# A nanobody against a phage head closure protein

Target, a phage head closure protein from Betaproteobacteria: MLAAGRLNQRVTLQAKTVTRGAGGEEVPAWADVAPTWAEVEPLRGREFFAAQGAQYACDVKVRMRYRADIAVGKPLILHAGEWRELRIVWRGQPHDVTSVIEVRGGREAIELLCVAGVRDGR

Starting nanobody: QVQLVESGGGLVQTGGSLRLSCAASGRTSDVRLYGWFRQAPGKEREFVSSILRHSGRTFYANSVKGRFTISRDNAKNTVYLQMNSLKAEDTAVYYCAAVRFVVGPINLPSSYDYWGQGTQVTVSS

This is the structural model for those sequences.
């Protein structure tokens, strides 16, 4: 199914954290959790559709080996004993994870549906 | 946790335009996705449009593509729906929705955790 030779892209998994700014306010930050090997499939801006007309936000699919520290369904990763919002960095660009899907069950592989464009926040 | 208040609804003639606003408050920095849904009498809520809070990428139901535009202003924690070329079939209560984690399809109401009270849009001929 997910052959090791297809896992030829390096991605960094990140967890959302909170730090304190100079005025004591909470400021979001991202901590590196782990680098990992993955298969990365760009969709060239196309949307991911499931059966029944369901529509997912997805520009890039990222497949990797199953990990118990990534939740299936919600895009969460275990960091410092707590489930935190997950994102990934690929080729130096952060990507939002919109969904995590277990591929064919059996805890073999997961697929992250990702959206690029962190700098397009206007 | 997240409160949403819609405004801008009203009565408009076919072919007219309206701009809806959705003011968000509470834990808005955690919101990943905002959406607009609508519900006509006797029908289920249907997807209209959504926008990713961070990237600004947008999604539209086929019935509104080319006529409606979603946008957001993260500094004001406000989401907008510009509705042009309105038709009688656009008559509905319009709801703003939000979710902190995008789980599952963006076009299903069950994917959203927070909802506003709705604003009525009526398109007359």
């Amino acid at each position: 199914m997910l052959a090791a030779g297809r896992l030829n892209q390096r991605v960094t998994l990140q967890a959302k954290t909170v730090t304190r700014g100079a005025g004591g306010e909470e400021v979001p930050a991202w901590a590196d959790v782990a680098p990992t090997w993955a298969e990365v499939e760009p969709l060239r801006g196309r949307e991911f559709f499931a059966a029944q007309g369901a529509q997912y936000a997805c520009d890039v699919k990222v497949r990797m080996r199953y990990r118990a520290d990534i939740a299936v369904g919600k895009p969460l990763i275990l960091h410092a004993g707590e489930w935190r919002e997950l994102r990934i960095v690929w080729r130096g660009q952060p990507h939002d994870v919109t969904s995590v899907i277990e591929v064919r069950g059996g805890r073999e592989a997961i697929e992250l549906l990702c959206v690029a464009g962190v700098r397009d926040g206007r | 946790q997240v409160q949403l208040v819609e405004s801008g609804g009203g009565l408009v003639q076919t072919g007219g335009s309206l701009r809806l606003s959705c003011a968000a408050s509470g834990r808005t920095s955690d919101v990943r996705l905002y959406g607009w849904f609508r519900q006509a009498p006797g029908k289920e809520r249907e997807f209209v449009s959504s926008i990713l809070r961070h990237s600004g990428r947008t999604f539209y139901a086929n019935s509104v593509k080319g006529r409606f535009t979603i946008s957001r202003d993260n500094a004001k924690n406000t989401v907008y729906l510009q509705m042009n070329s309105l038709k009688a079939e656009d008559t509905a209560v319009y709801y703003c929705a939000a979710v902190r984690f995008v789980v599952g399809p963006i076009n299903l109401p069950s994917s959203y955790d927070y909802w506003g009270q709705g604003t009525q849009v009526t398109v007359s001929s």

In the starting model, the binder's CDR3 ran along target Gly53 to Tyr56 and reached Lys74 to Leu76, Glu85 and Thr98. CDR2 met target Ala57, Asp59 and Val115, while CDR1 paired with Lys16 and Glu85. Numbering is sequential along each chain and follows no antibody scheme.

All structures and effects on binding were computational predictions, not measurements. Each variant was built on the best design so far, called the reference.

## CDR2 and the target surface around Ala57

Once p.Arg57His/p.Ile106Leu was introduced, the binder was predicted to hold the target more loosely. Binder Arg57 had formed a salt bridge with target Asp59, and Ile106 had packed and paired backbones with target Gln55. The variant could not be placed reliably. Mostly neutral histidine is a poor partner for aspartate, but either mutation could have been responsible.

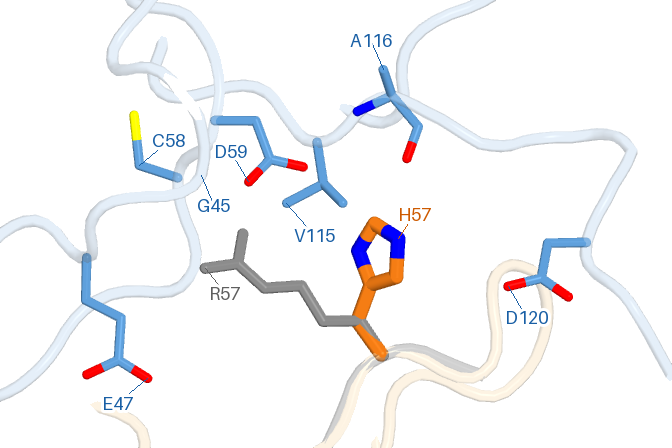
The p.Arg57His site near target Cys58 and Asp59, with the variant laid onto the earlier pose; old side chains are gray, new ones orange and target residues blue. Each close-up shows one of several predicted models, with close polar atoms joined by dashes; the description keeps to bonds found in a majority of the models.

With p.Phe59Glu, predicted binding deteriorated. Binder Phe59 had rested on target Ala57, whereas the variant had no dependable pose. A carboxylate probably suited this nonpolar contact poorly.

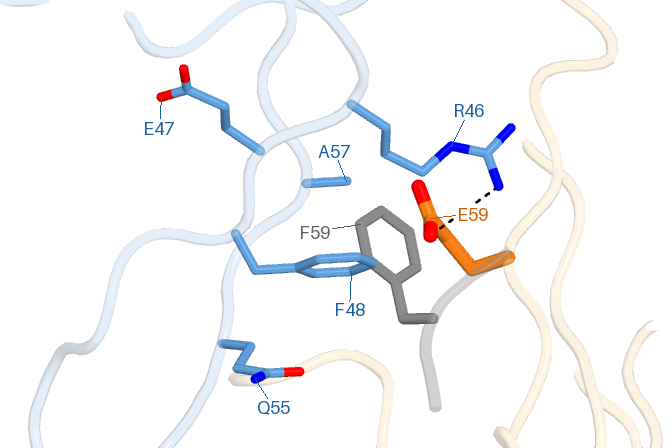
The p.Phe59Glu site with target Glu47, Gln55 and Ala57.

## CDR1 and CDR3 around Glu85 and Thr98

Upon p.Arg32Lys/p.Val103Gly, the complex was expected to form more readily. Binder Arg32 had packed and paired charges with target Glu85 and hydrogen-bonded to the Val97 backbone; lysine instead bridged both Glu85 and Asp96. Binder Val103 had leaned on target Lys74, which glycine merely brushed.

Elsewhere, binder Arg57 gained a hydrogen bond to the target Cys58 backbone, and framework Lys65 a salt bridge with target Glu47. The two mutations' contributions could not be separated, and both entered the reference.

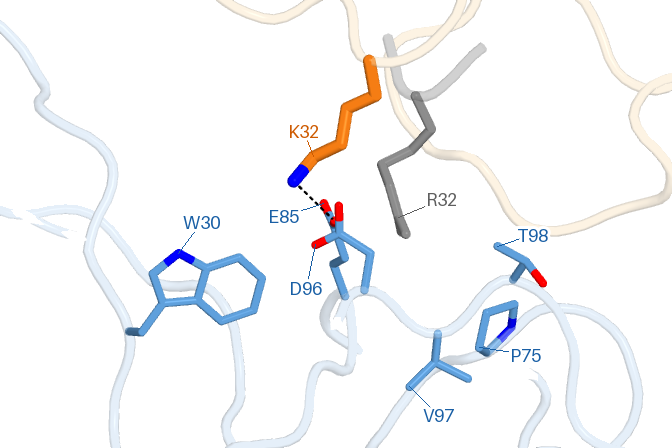
The p.Arg32Lys site with target Glu85, Asp96 and Val97.

The p.Val102Ile mutation strengthened predicted binding and was also kept. Like valine, isoleucine packed on target Thr98, its extra carbon perhaps improving the fit. New packing also appeared between binder Lys32 and target Asp96, and between binder Ile106 and target Tyr56.

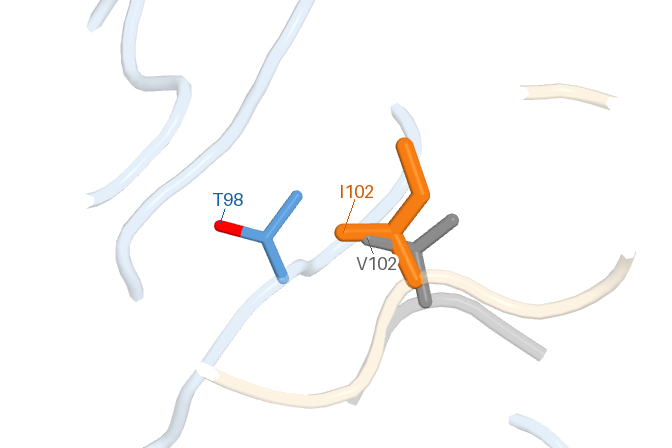
The p.Val102Ile site with target Thr98.

## The target stretch from Gly53 to Ala57

Predicted affinity for p.Asn107Gly was severely compromised. Binder Asn107 had hydrogen-bonded to the backbones of target Gly53 and Gln55 while packing on Ala54 and Gln55. Glycine only grazed Gln55, and binder Ile106 lost its packing on target Tyr56. The asparagine amide apparently anchored this end of the loop.

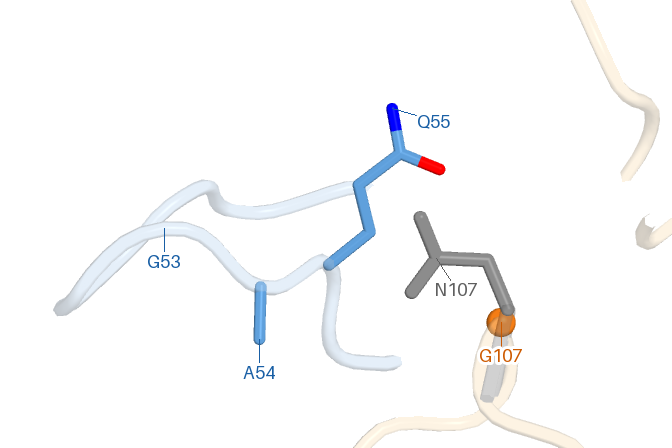
The p.Asn107Gly site with target Gly53, Ala54 and Gln55.

With p.Phe59Trp in place, the modelled binder held the target about as before, and the reference stood. The larger ring kept the contact with target Ala57 and added Glu47 and Gln55, but binder Arg57 lost hydrogen bonds to the backbones of target Arg46 and Cys58. Gains and losses may have cancelled.

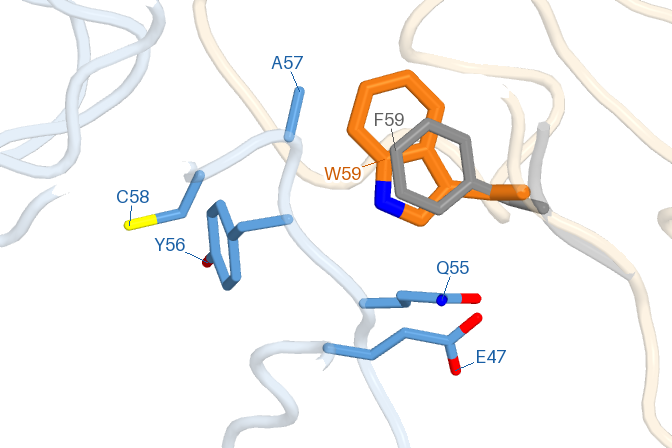
The p.Phe59Trp site with target Glu47, Gln55 and Ala57.

For p.Ile106Pro, computed binding deteriorated sharply. Binder Ile106 had packed on target Gln55 and Tyr56 and shared a backbone hydrogen bond with Gln55. No trustworthy pose emerged for the variant. Proline lacks an amide hydrogen and restricts the backbone, and either property could have disrupted that pairing.

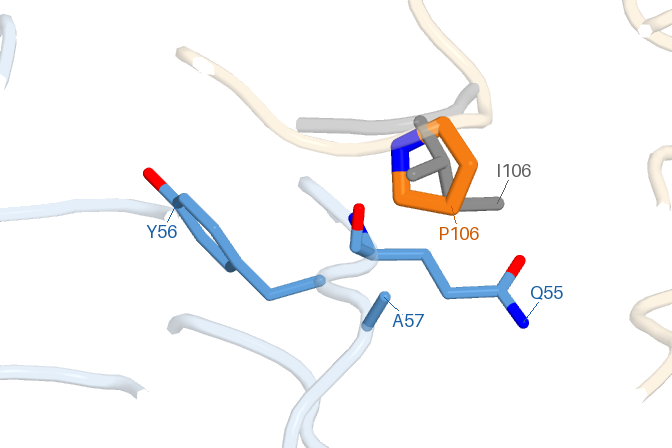
The p.Ile106Pro site near target Gln55 and Tyr56, with the variant laid onto the earlier pose.

Upon p.Pro105Val, the complex was predicted to form far less readily. Binder Pro105 had lain against target Ala54 and Tyr56; with valine, the binder's placement became uncertain. Since valine is similarly small and nonpolar, proline's ring probably mattered for shaping the loop as well as for packing.

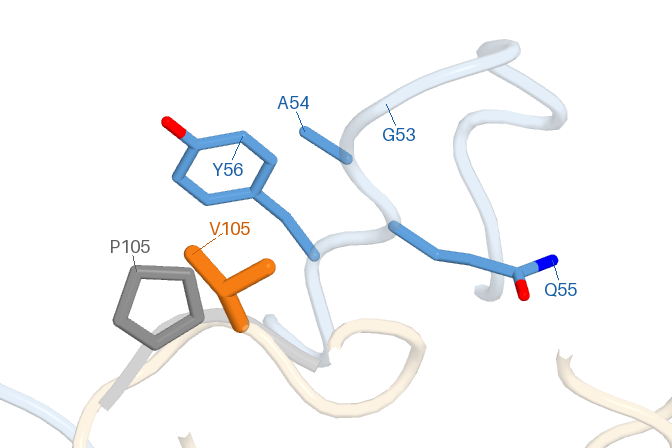
The p.Pro105Val site with target Ala54 and Tyr56.

## The patches at Leu76 and Asp59

The p.Phe101Trp mutation greatly weakened predicted binding. Binder Phe101 had packed on target Lys74, Pro75, Leu76 and Glu85. Tryptophan lost Pro75, and binder Ile106 again parted from target Tyr56. The bulkier ring may have seated poorly and disturbed the rest of CDR3.

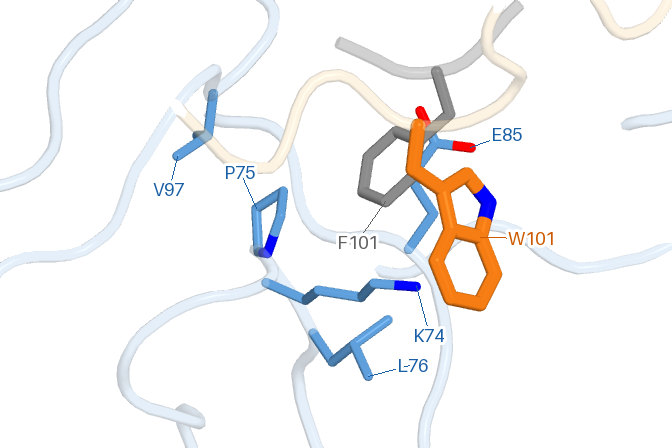
The p.Phe101Trp site with target Lys74, Pro75, Leu76 and Glu85.

Expected affinity for p.Arg57Phe was reduced. In the reference, binder Arg57 formed its salt bridge with target Asp59, packed on Gly45 and hydrogen-bonded to the backbones of Gly45, Arg46 and Cys58. Phenylalanine only packed on Arg46, and the bridge from binder Lys65 to target Glu47 disappeared. A nonpolar ring seemed unable to replace the arginine's polar network.

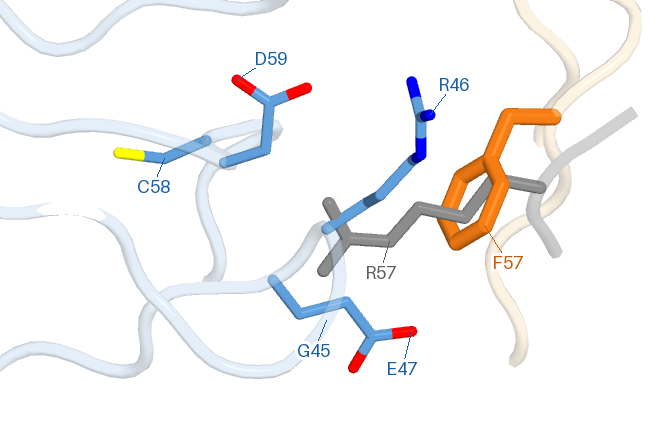
The p.Arg57Phe site with target Gly45, Arg46, Cys58 and Asp59.

Once p.Arg57Glu was introduced, the binder was predicted to hold the target far more loosely, and its pose could not be established. Glutamate would bring a negative charge toward target Asp59 and offer no donors to the nearby backbone. Repulsion could explain why it fared worse than phenylalanine.

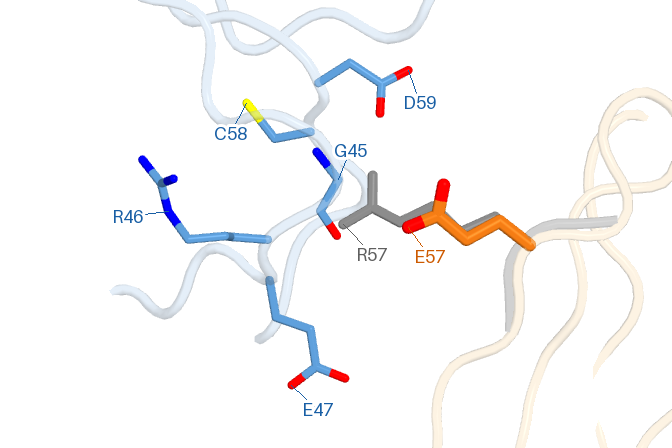
The p.Arg57Glu site near target Cys58 and Asp59, with the variant laid onto the earlier pose.

## CDR3 between Tyr56, Thr98 and Lys74

For p.Phe59Gln/p.Gly104Tyr, predicted binding deteriorated greatly. The variant removed the binder ring that rested on target Ala57 and put a large side chain on binder Gly104, which had shared a backbone hydrogen bond with target Thr98. It yielded no reliable model of the complex, and this pair alone could not show which mutation was at fault.

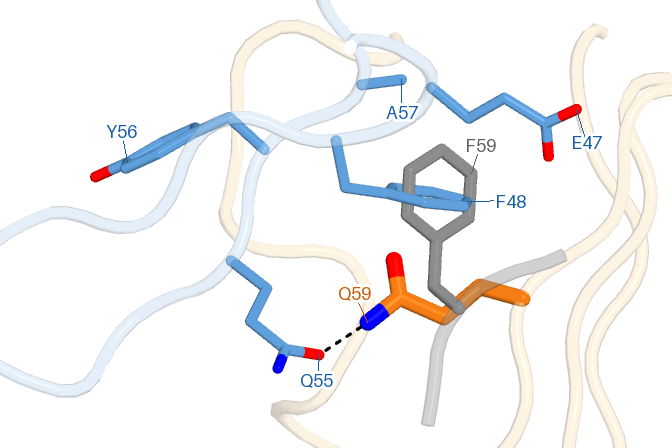
The p.Phe59Gln site with target Glu47, Gln55 and Ala57.

Upon p.Pro105Phe, the complex was expected to form much less readily. No convincing arrangement replaced the proline's packing on target Ala54 and Tyr56. Together with the valine result, this suggested that hydrophobicity could not substitute for proline's shape.

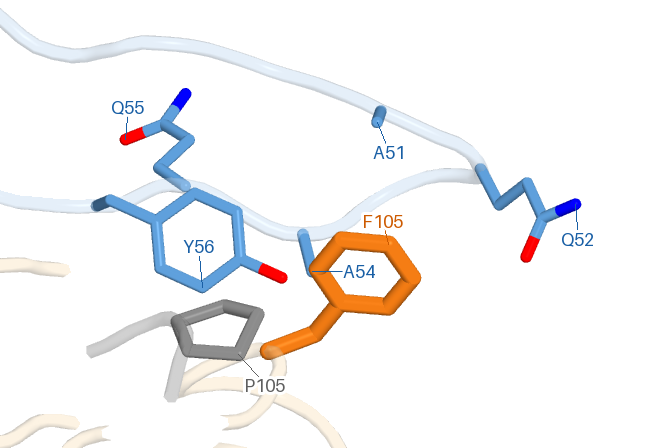
The p.Pro105Phe site with target Ala54, Gln55 and Tyr56.

On its own, p.Gly104Tyr markedly weakened predicted binding and left the pose unresolved. Tyrosine probably could not fit where the binder's backbone approached target Thr98. This mutation was enough to account for the earlier double variant's decline, so the effect of glutamine at binder position 59 remained unknown.

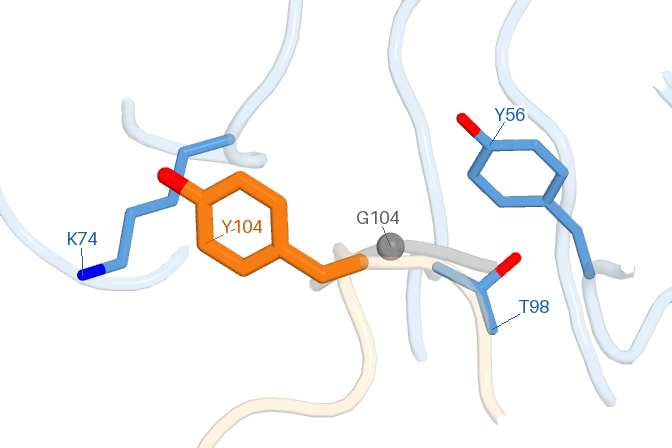
The p.Gly104Tyr site with target Tyr56, Lys74 and Thr98.

Computed affinity for p.Gly104Ala was also severely compromised. The pose shifted, the backbone bond to target Thr98 disappeared, and alanine made only glancing contact with target Tyr56. Binder Lys32 lost its hold on target Asp96, and binder Phe101 its packing on target Leu76. Even a methyl group seemed too much, whether through crowding or because the loop needed backbone angles favored by glycine.

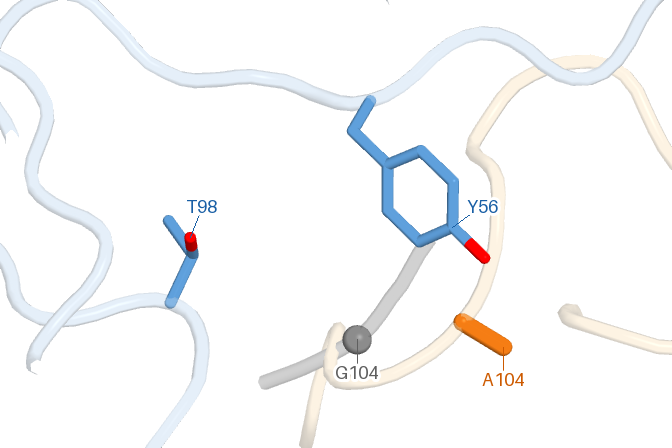
The p.Gly104Ala site with target Tyr56 and Thr98.

With p.Phe101Leu, the binder was predicted to hold the target more tightly, and the variant became the reference. Leucine retained packing on target Lys74, Pro75, Leu76 and Glu85, and its backbone gained a hydrogen bond to Lys74. Binder Gly103 now paired backbones with target Thr98, and binder Asp113 formed a salt bridge with target Lys74.

Binder Lys32 no longer packed on target Asp96, and binder Arg57 lost its bond to the target Arg46 backbone. Set beside the tryptophan result, the gain suggested that a smaller side chain let CDR3 settle closer.

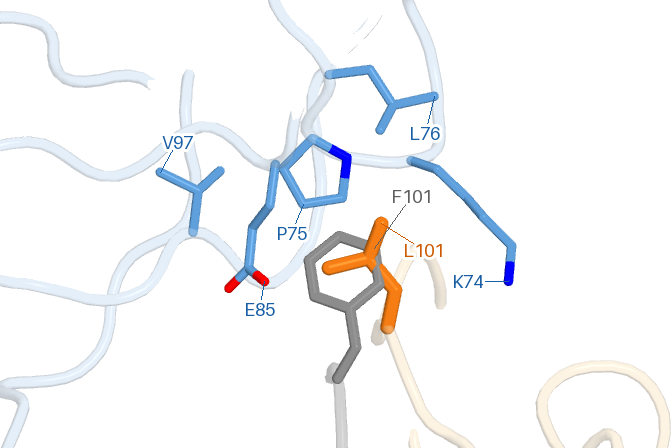
The p.Phe101Leu site with target Lys74, Pro75, Leu76 and Glu85.

## The interface as a whole

The best design carried p.Arg32Lys/p.Phe101Leu/p.Val102Ile/p.Val103Gly. It had a confidently modelled interface and was predicted to bind far better than the starting nanobody.

Final sequence: QVQLVESGGGLVQTGGSLRLSCAASGRTSDVKLYGWFRQAPGKEREFVSSILRHSGRTFYANSVKGRFTISRDNAKNTVYLQMNSLKAEDTAVYYCAAVRLIGGPINLPSSYDYWGQGTQVTVSS

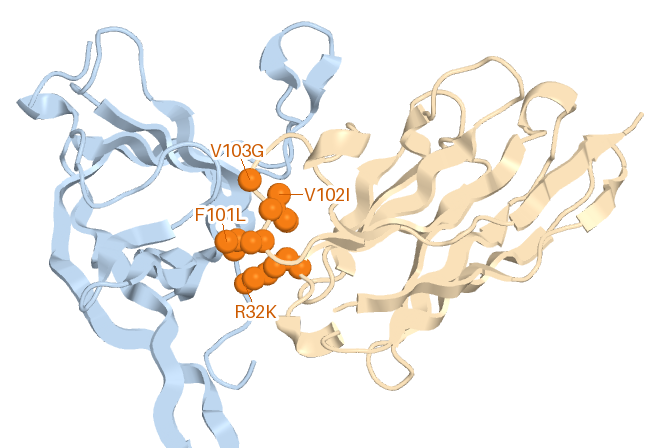
The final complex, with the target pale blue, the binder pale orange and side chains that differ from the start shown as orange spheres.

The predictions favored a closely fitted CDR3 rich in backbone hydrogen bonds. In the binder, this meant leucine at 101 against target Lys74 to Leu76, isoleucine at 102 on Thr98, and glycine at 104 pairing with the Thr98 backbone. Binder Pro105, Ile106 and Asn107 supplied shape, packing and hydrogen bonds along target Gly53 to Tyr56.

Around this loop, the models preferred arginine at binder position 57 facing target Asp59, and an aromatic ring at binder position 59 on target Ala57. Binder Lys32, between target Glu85 and Asp96, and binder Gly103 were supported only as a pair.

The binder changes to avoid, on these predictions, were glutamate at 57 or 59, loss of the positive charge at 57, tryptophan at 101, any side chain at 104, replacement of Pro105, proline at 106 and removal of the Asn107 side chain.